Fitting a nanobody to a DUF3467 protein

How can one binder satisfy a surface where charged and greasy side chains lie side by side? Burying hydrocarbon is favorable, but burying a charge or a backbone polar group is costly unless something replaces the water it loses. This problem arises on the strands and loops of the target, a DUF3467 domain-containing protein from Methanomicrobiales. All structures here are computed, and changes in binding are judged from those models, without laboratory measurement.

The target sequence is: MPADIQIIAEKAPDYRVISVDGAYTWLNPQAGSIDFFCDVIEPEVDSEGNLSIPAVKRVFLFQVRMTREFYESLAEYMALNVKEAGERG

The starting nanobody is: QVQLQESGGGLVQAGGSLRLSCAASGRTFFILLMAWFRQTPGKEREFVAAIIKKDGSTLYADSVKGRLTISRGNAKNTVSLQMNVLKPDDTAVYYCAALRVGFADLYWYWGQGTQVTVSS

Co-folded model of the target and the binder:
């Protein structure tokens, strides 16, 4: 009978690969969120010939929201992945 | 948290060429920019060239444009400074620098420096 349940994986029509530089995280008793950003600079040479970096612009790209339980599960999974990758190396 | 190691310095005749290299190690993912500065005794460090890590765009001090070229090196997290048509005025200690961004702070990391001496 239906003993062979399969996971069928597909990419959504709006699936995208997004590169990020970091994230701001928030966690409360019910939920967690991760707000991903990239950092942009526009360096200049000032009138005295010095390198000038007036600001780092932190551009937030997208936010993911999840249950607290999933947040904790994801954090544990990511930590295990880092540990296992180091052991293979 | 970032270590920088320069190499390639030395003694060269005026009009000659040198290629400096800088390898970054440690938490290099967060580096936004790498740069070369130089310093002569009794003076402040002066900017020479910079390269933005993400897109490879470059900036130069006016005094070195056309003669010195910053580029990404062959190895990962390495930058180079090709120095052509060297003049005695180019004699200095050349420092590699990296700008790292953290969660809320910015920090500059510096190498130990490599001596370039251009003789007449």

Numbering is sequential along each chain and follows no antibody scheme. Every mutation is in the nanobody, and each mutant is compared with the parent, the best design up to that point.

What does F103R do in CDR3? It is predicted to strengthen binding and becomes the parent. Phenylalanine lies against target Y24 and hydrogen-bonds through the backbone with target R58. Arginine keeps these contacts and adds a backbone hydrogen bond with Y24. Its long, flat-tipped side chain can still rest on an aromatic ring, and may let the loop settle more closely.

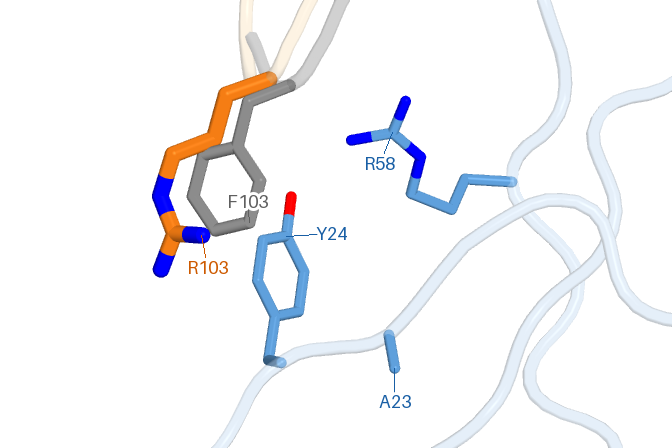
F103R near target A23, Y24 and R58, with the old side chain gray, the new one orange and target residues blue. Here and below, any dashes link polar atoms that lie close in one sampled model; the text counts only contacts that most of the models share.

How does L32M+A104E, spanning CDR1 and CDR3, compare? Predicted binding is unchanged, so the parent stays. Leucine touches target I41 and V56, whereas flexible methionine lies along D39, V40 and I41, and binder V101 picks up V56. Position 104 merely shifts from grazing target R58 to grazing Y24, with no salt bridge. The separate effects of the mutations are unknown.

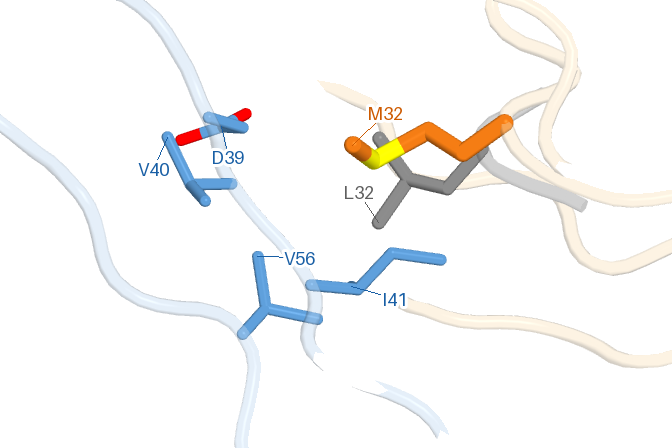
L32M with target D39, V40, I41 and V56.

What follows from L32T in CDR1? The mutant ranks lower and is dropped. Threonine only brushes target I41. Although binder V101 reaches target V56, binder L106 loses it, and R103 loses its hydrogen bond with Y24. A short, polar side chain probably covers this greasy patch poorly.

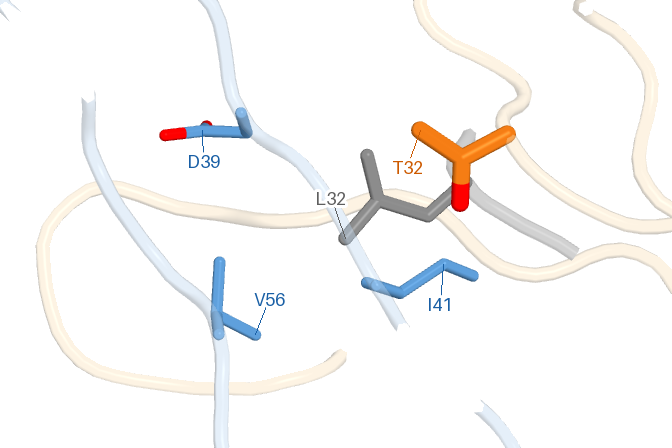
L32T with target D39, I41 and V56.

Does F29Y in CDR1 make a difference? It ranks level with the parent, which is kept. Phenylalanine rests against target D21, while tyrosine hardly reaches it, and the added hydroxyl finds no partner on the target.

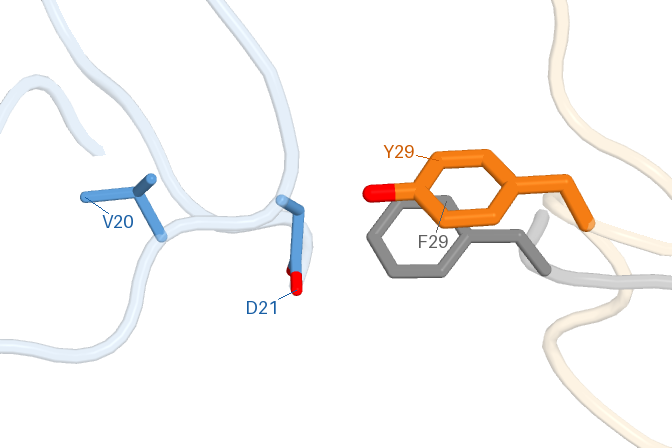
F29Y beside target V20 and D21.

What happens with R103G in CDR3? Predicted binding is greatly reduced, and R103 stays. Glycine trades the contacts with target Y24 and R58 for a backbone hydrogen bond with A23. Binder G102 also loses R58, L32 loses V56 and L59 loses V45. New contacts from binder L32, V101 and A104 do not compensate. A large side chain here seems to hold the loop in register, even though its hydrogen bonds involve backbone.

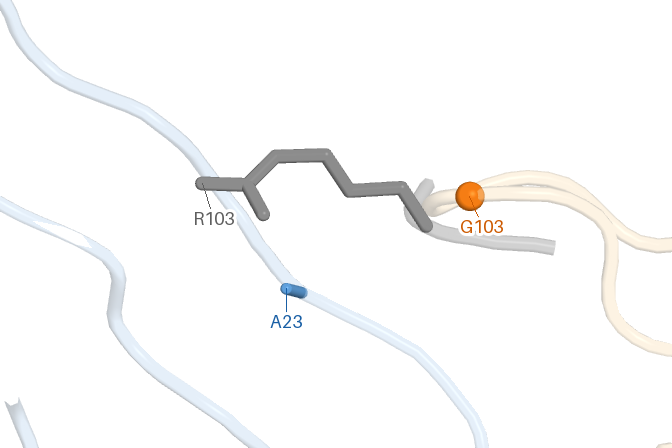
R103G near target A23, with the parent laid onto the new pose.

How does I52V in CDR2 fare? Predicted binding holds steady, and the mutation is not adopted. Valine keeps isoleucine's contact with target P43 and also touches I41. Either branched hydrocarbon appears to suit this nonpolar spot.

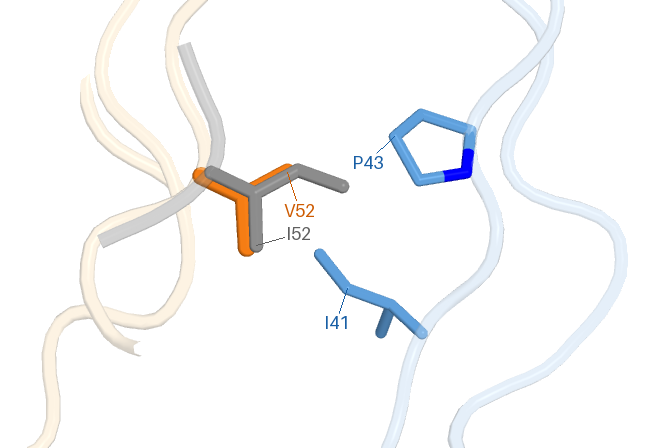
I52V with target I41 and P43.

What is the effect of W108V in CDR3? The ranking hardly moves, and the parent stands. Tryptophan covers target L51 and I53, while valine makes no lasting contact. The contacts do not explain why this loss is tolerated, a reminder that a bulky interface residue need not be essential.

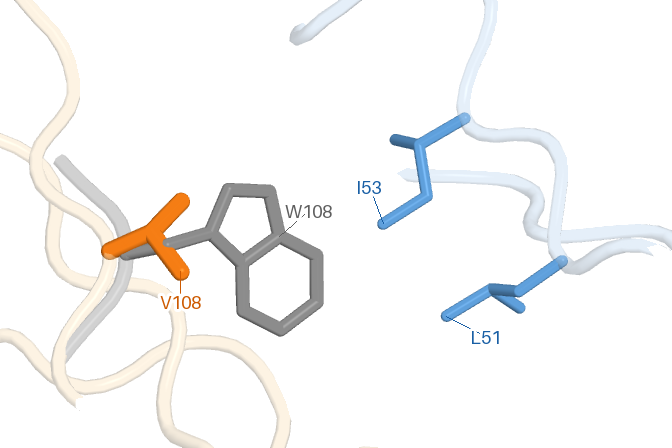
W108V with target L51 and I53.

Where does L32I in CDR1 rank? It performs like the parent in silico and is set aside. Isoleucine holds target I41 but gives up V56, which binder V101 takes over. Leucine, methionine and isoleucine all serve where threonine falls short, suggesting that hydrophobic bulk against I41 matters more than exact shape.

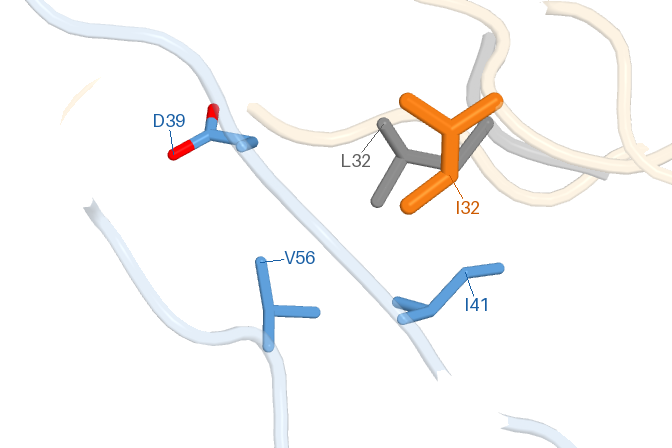
L32I with target D39, I41 and V56.

What comes of F30Y in CDR1? Predicted binding is unchanged, leaving the parent in place. Both rings only skim target D21, so the hydroxyl appears to add nothing useful.

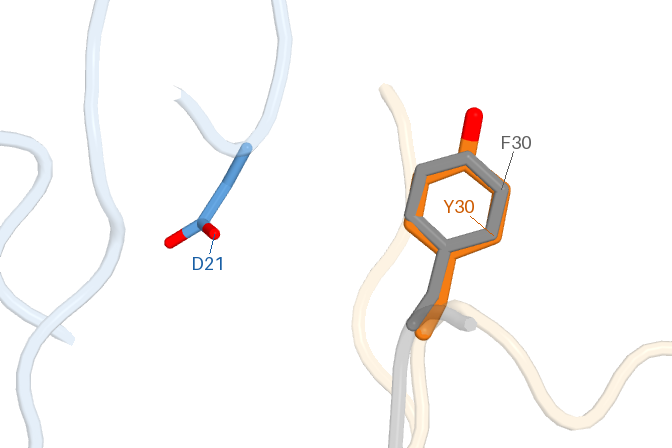
F30Y beside target D21.

And F29N, also in CDR1? This mutant ranks about the same and is not kept. Asparagine gives up phenylalanine's contact with target D21 and forms no persistent replacement. Together with the tyrosine result, this suggests that position 29 contributes little.

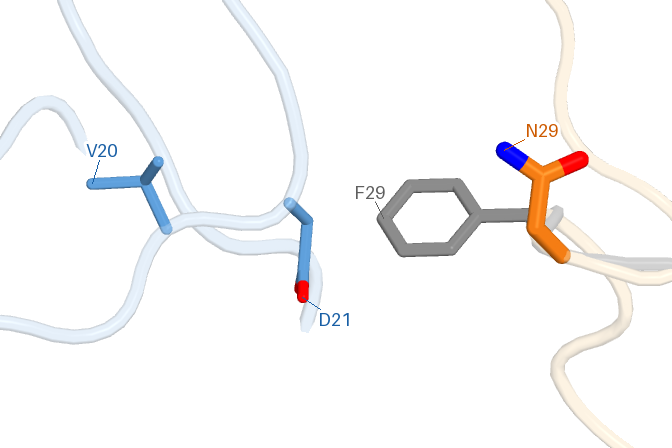
F29N beside target V20 and D21.

How does K54H in CDR2 perform? It is predicted to weaken binding, so lysine stays. K54 forms a salt bridge with target D21 and a hydrogen bond to the backbone of D39. Histidine only grazes V40 and I41, and a new contact between binder I52 and target I41 does not make up the loss. Being shorter and mostly uncharged, histidine probably cannot serve this acidic patch.

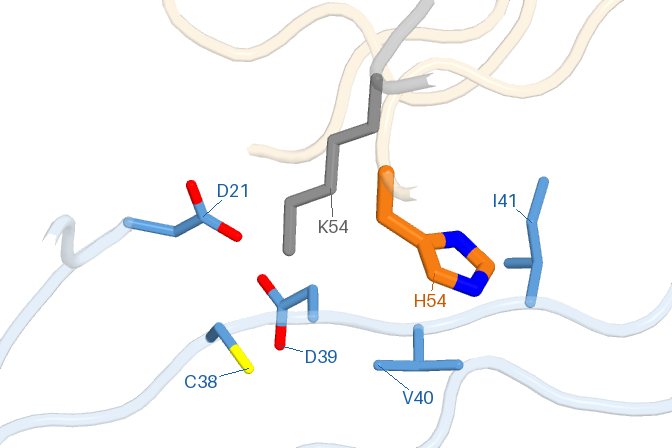
K54H with target D21, C38, D39, V40 and I41.

What does G102V do to CDR3? The mutant underperforms in silico and is discarded. Glycine's backbone hydrogen bond with target R58 disappears, and valine finds no stable contact. Binder R103 also lets go of Y24, and L32 of V56. Glycine may permit a backbone shape that branched valine resists.

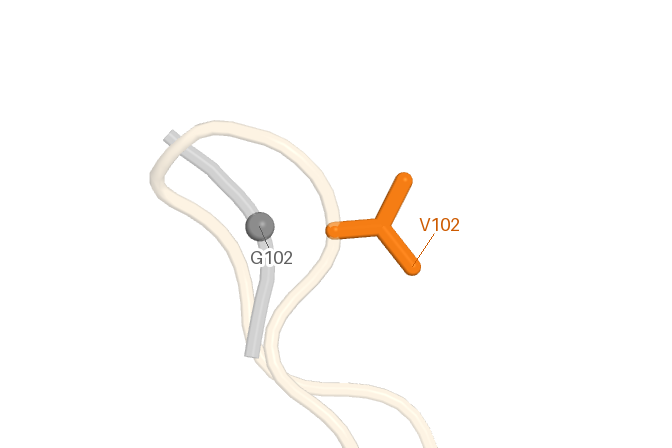
G102V, with no target residue close enough to be drawn.

What about V101G, in the same loop? Predicted binding is reduced, and the parent is retained. Valine lies against target D39, which glycine scarcely reaches, and binder R103 loses its hold on Y24. Removing the side chain may leave the loop too loose to position its neighbors.

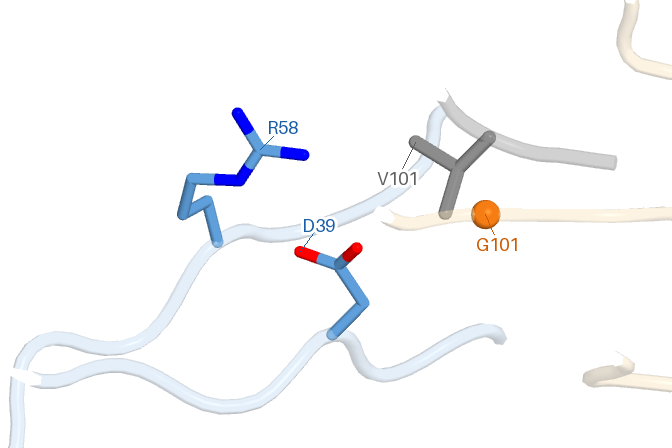
V101G with target D39 and R58.

How does F30R+L106V, in CDR1 and CDR3, compare? It outperforms the parent in silico and replaces it. Where phenylalanine only skims target D21, arginine hydrogen-bonds to that residue's backbone and forms a salt bridge with D39, despite approaching the positive R58. V106 keeps leucine's contact with target V56. Charge pairing is a plausible explanation, but neither mutation is tested alone, so the gain belongs to the pair.

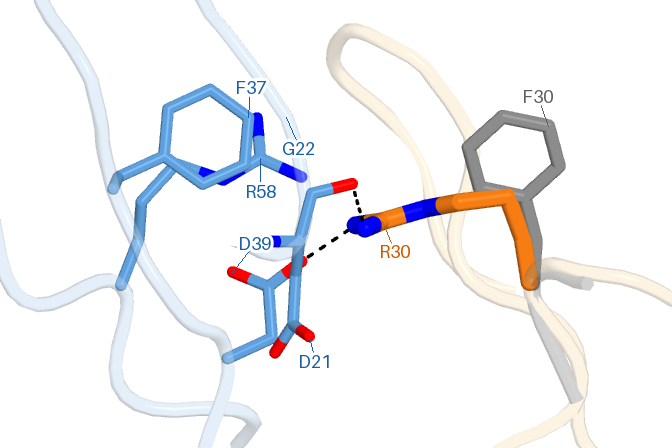
F30R with target D21, G22, F37, D39 and R58.

What results from V101S in CDR3? Predicted binding is improved, and this mutant becomes the parent. Valine only presses hydrocarbon against target D39, whereas serine offers it a hydrogen bond. Binder R30 also gains contact with target F37, L32 with D39 and A50 with L51. Given the glycine result, the benefit probably comes from a hydroxyl suited to the aspartate, since shrinking the residue is not enough.

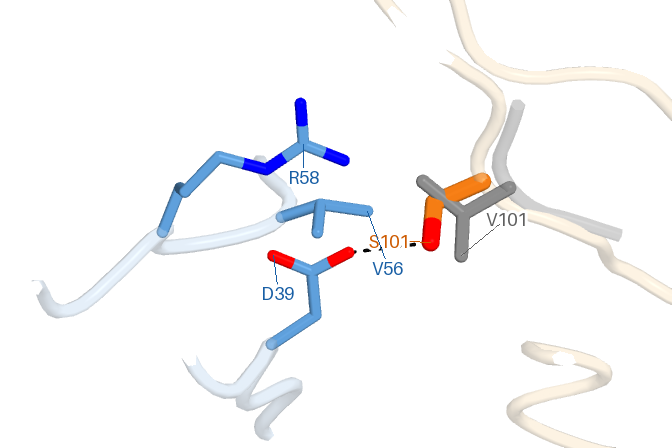
V101S with target D39, V56 and R58.

What happens when R30F+R103F restores the starting residues at these positions? The mutant ranks far lower, so both arginines stay. F30 touches target D21 and G22 but lacks the salt bridge and hydrogen bond, and binder A50 loses target L51. F103 keeps the contacts with Y24 and R58, so the hydrogen bond with Y24 does not require arginine. The contacts point toward position 30, although this double mutant cannot apportion the loss.

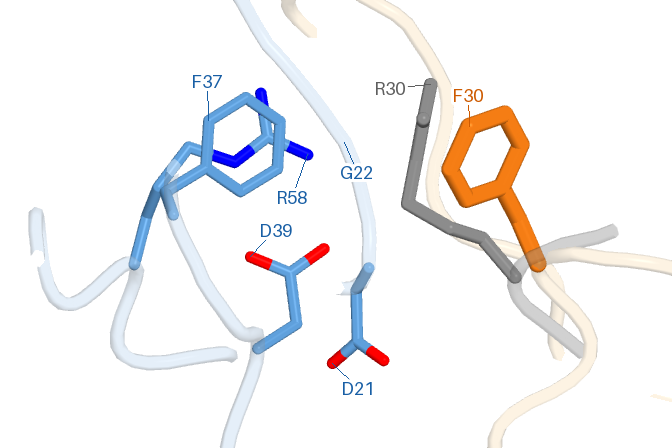
R30F with target D21, G22, F37, D39 and R58.

How does L33K in CDR1 fare? It is predicted to weaken binding sharply and is rejected. Leucine sits against target I41 and P43, but the lysine mutant cannot be placed reliably, so its contacts are unknown. Burying a charge against these nonpolar residues is a likely cause.

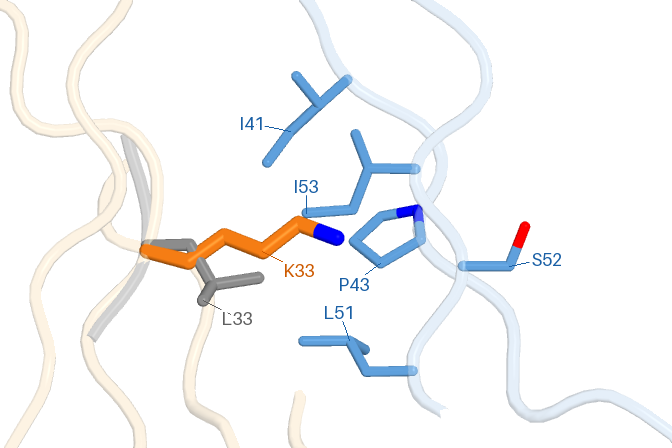
L33K near target I41, P43, L51, S52 and I53, with the mutant laid onto the parent's pose.

The best design overall carries F30R+V101S+F103R+L106V. It ranks far above the starting nanobody, and its interface is predicted with moderate confidence.

Its sequence is: QVQLQESGGGLVQAGGSLRLSCAASGRTFRILLMAWFRQTPGKEREFVAAIIKKDGSTLYADSVKGRLTISRGNAKNTVSLQMNVLKPDDTAVYYCAALRSGRADVYWYWGQGTQVTVSS

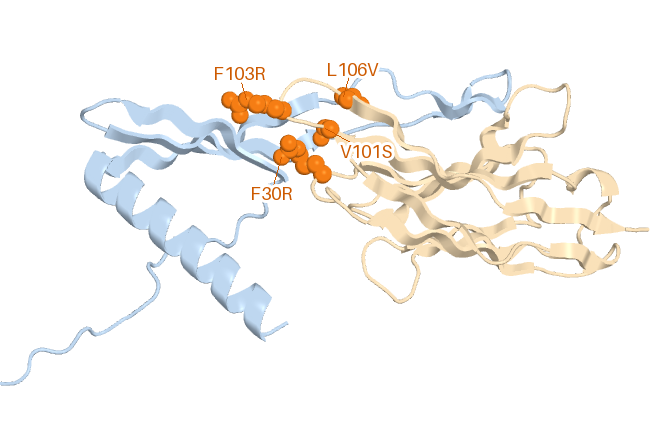
The final complex, with the target pale blue, the nanobody pale orange and the side chains that differ from the start as orange spheres.

What, then, does this target want? At its acidic D21 and D39, the predictions favor long, positive side chains, binder K54 and probably R30, along with a small hydrogen-bond donor at 101. Along target Y24 and R58, they favor glycine at binder 102 and a large side chain at 103, with arginine ahead of phenylalanine. Over target I41, P43 and V56, they favor hydrophobic residues at binder 32, 33 and 52, with leucine or valine seen at 106. Binder F47, A50, L59 and L99 extend this cover to target V45, L51 and I53, but are untested. Positions 29 and 108 tolerate the substitutions tried.

The predictions disfavor lysine at binder 33, threonine at 32, histidine at 54, valine at 102 and glycine at 101 or 103. The pattern they favor puts charge and hydroxyls toward the aspartates and hydrocarbon over the greasy patch, with CDR3 shaped to keep its backbone hydrogen bonds.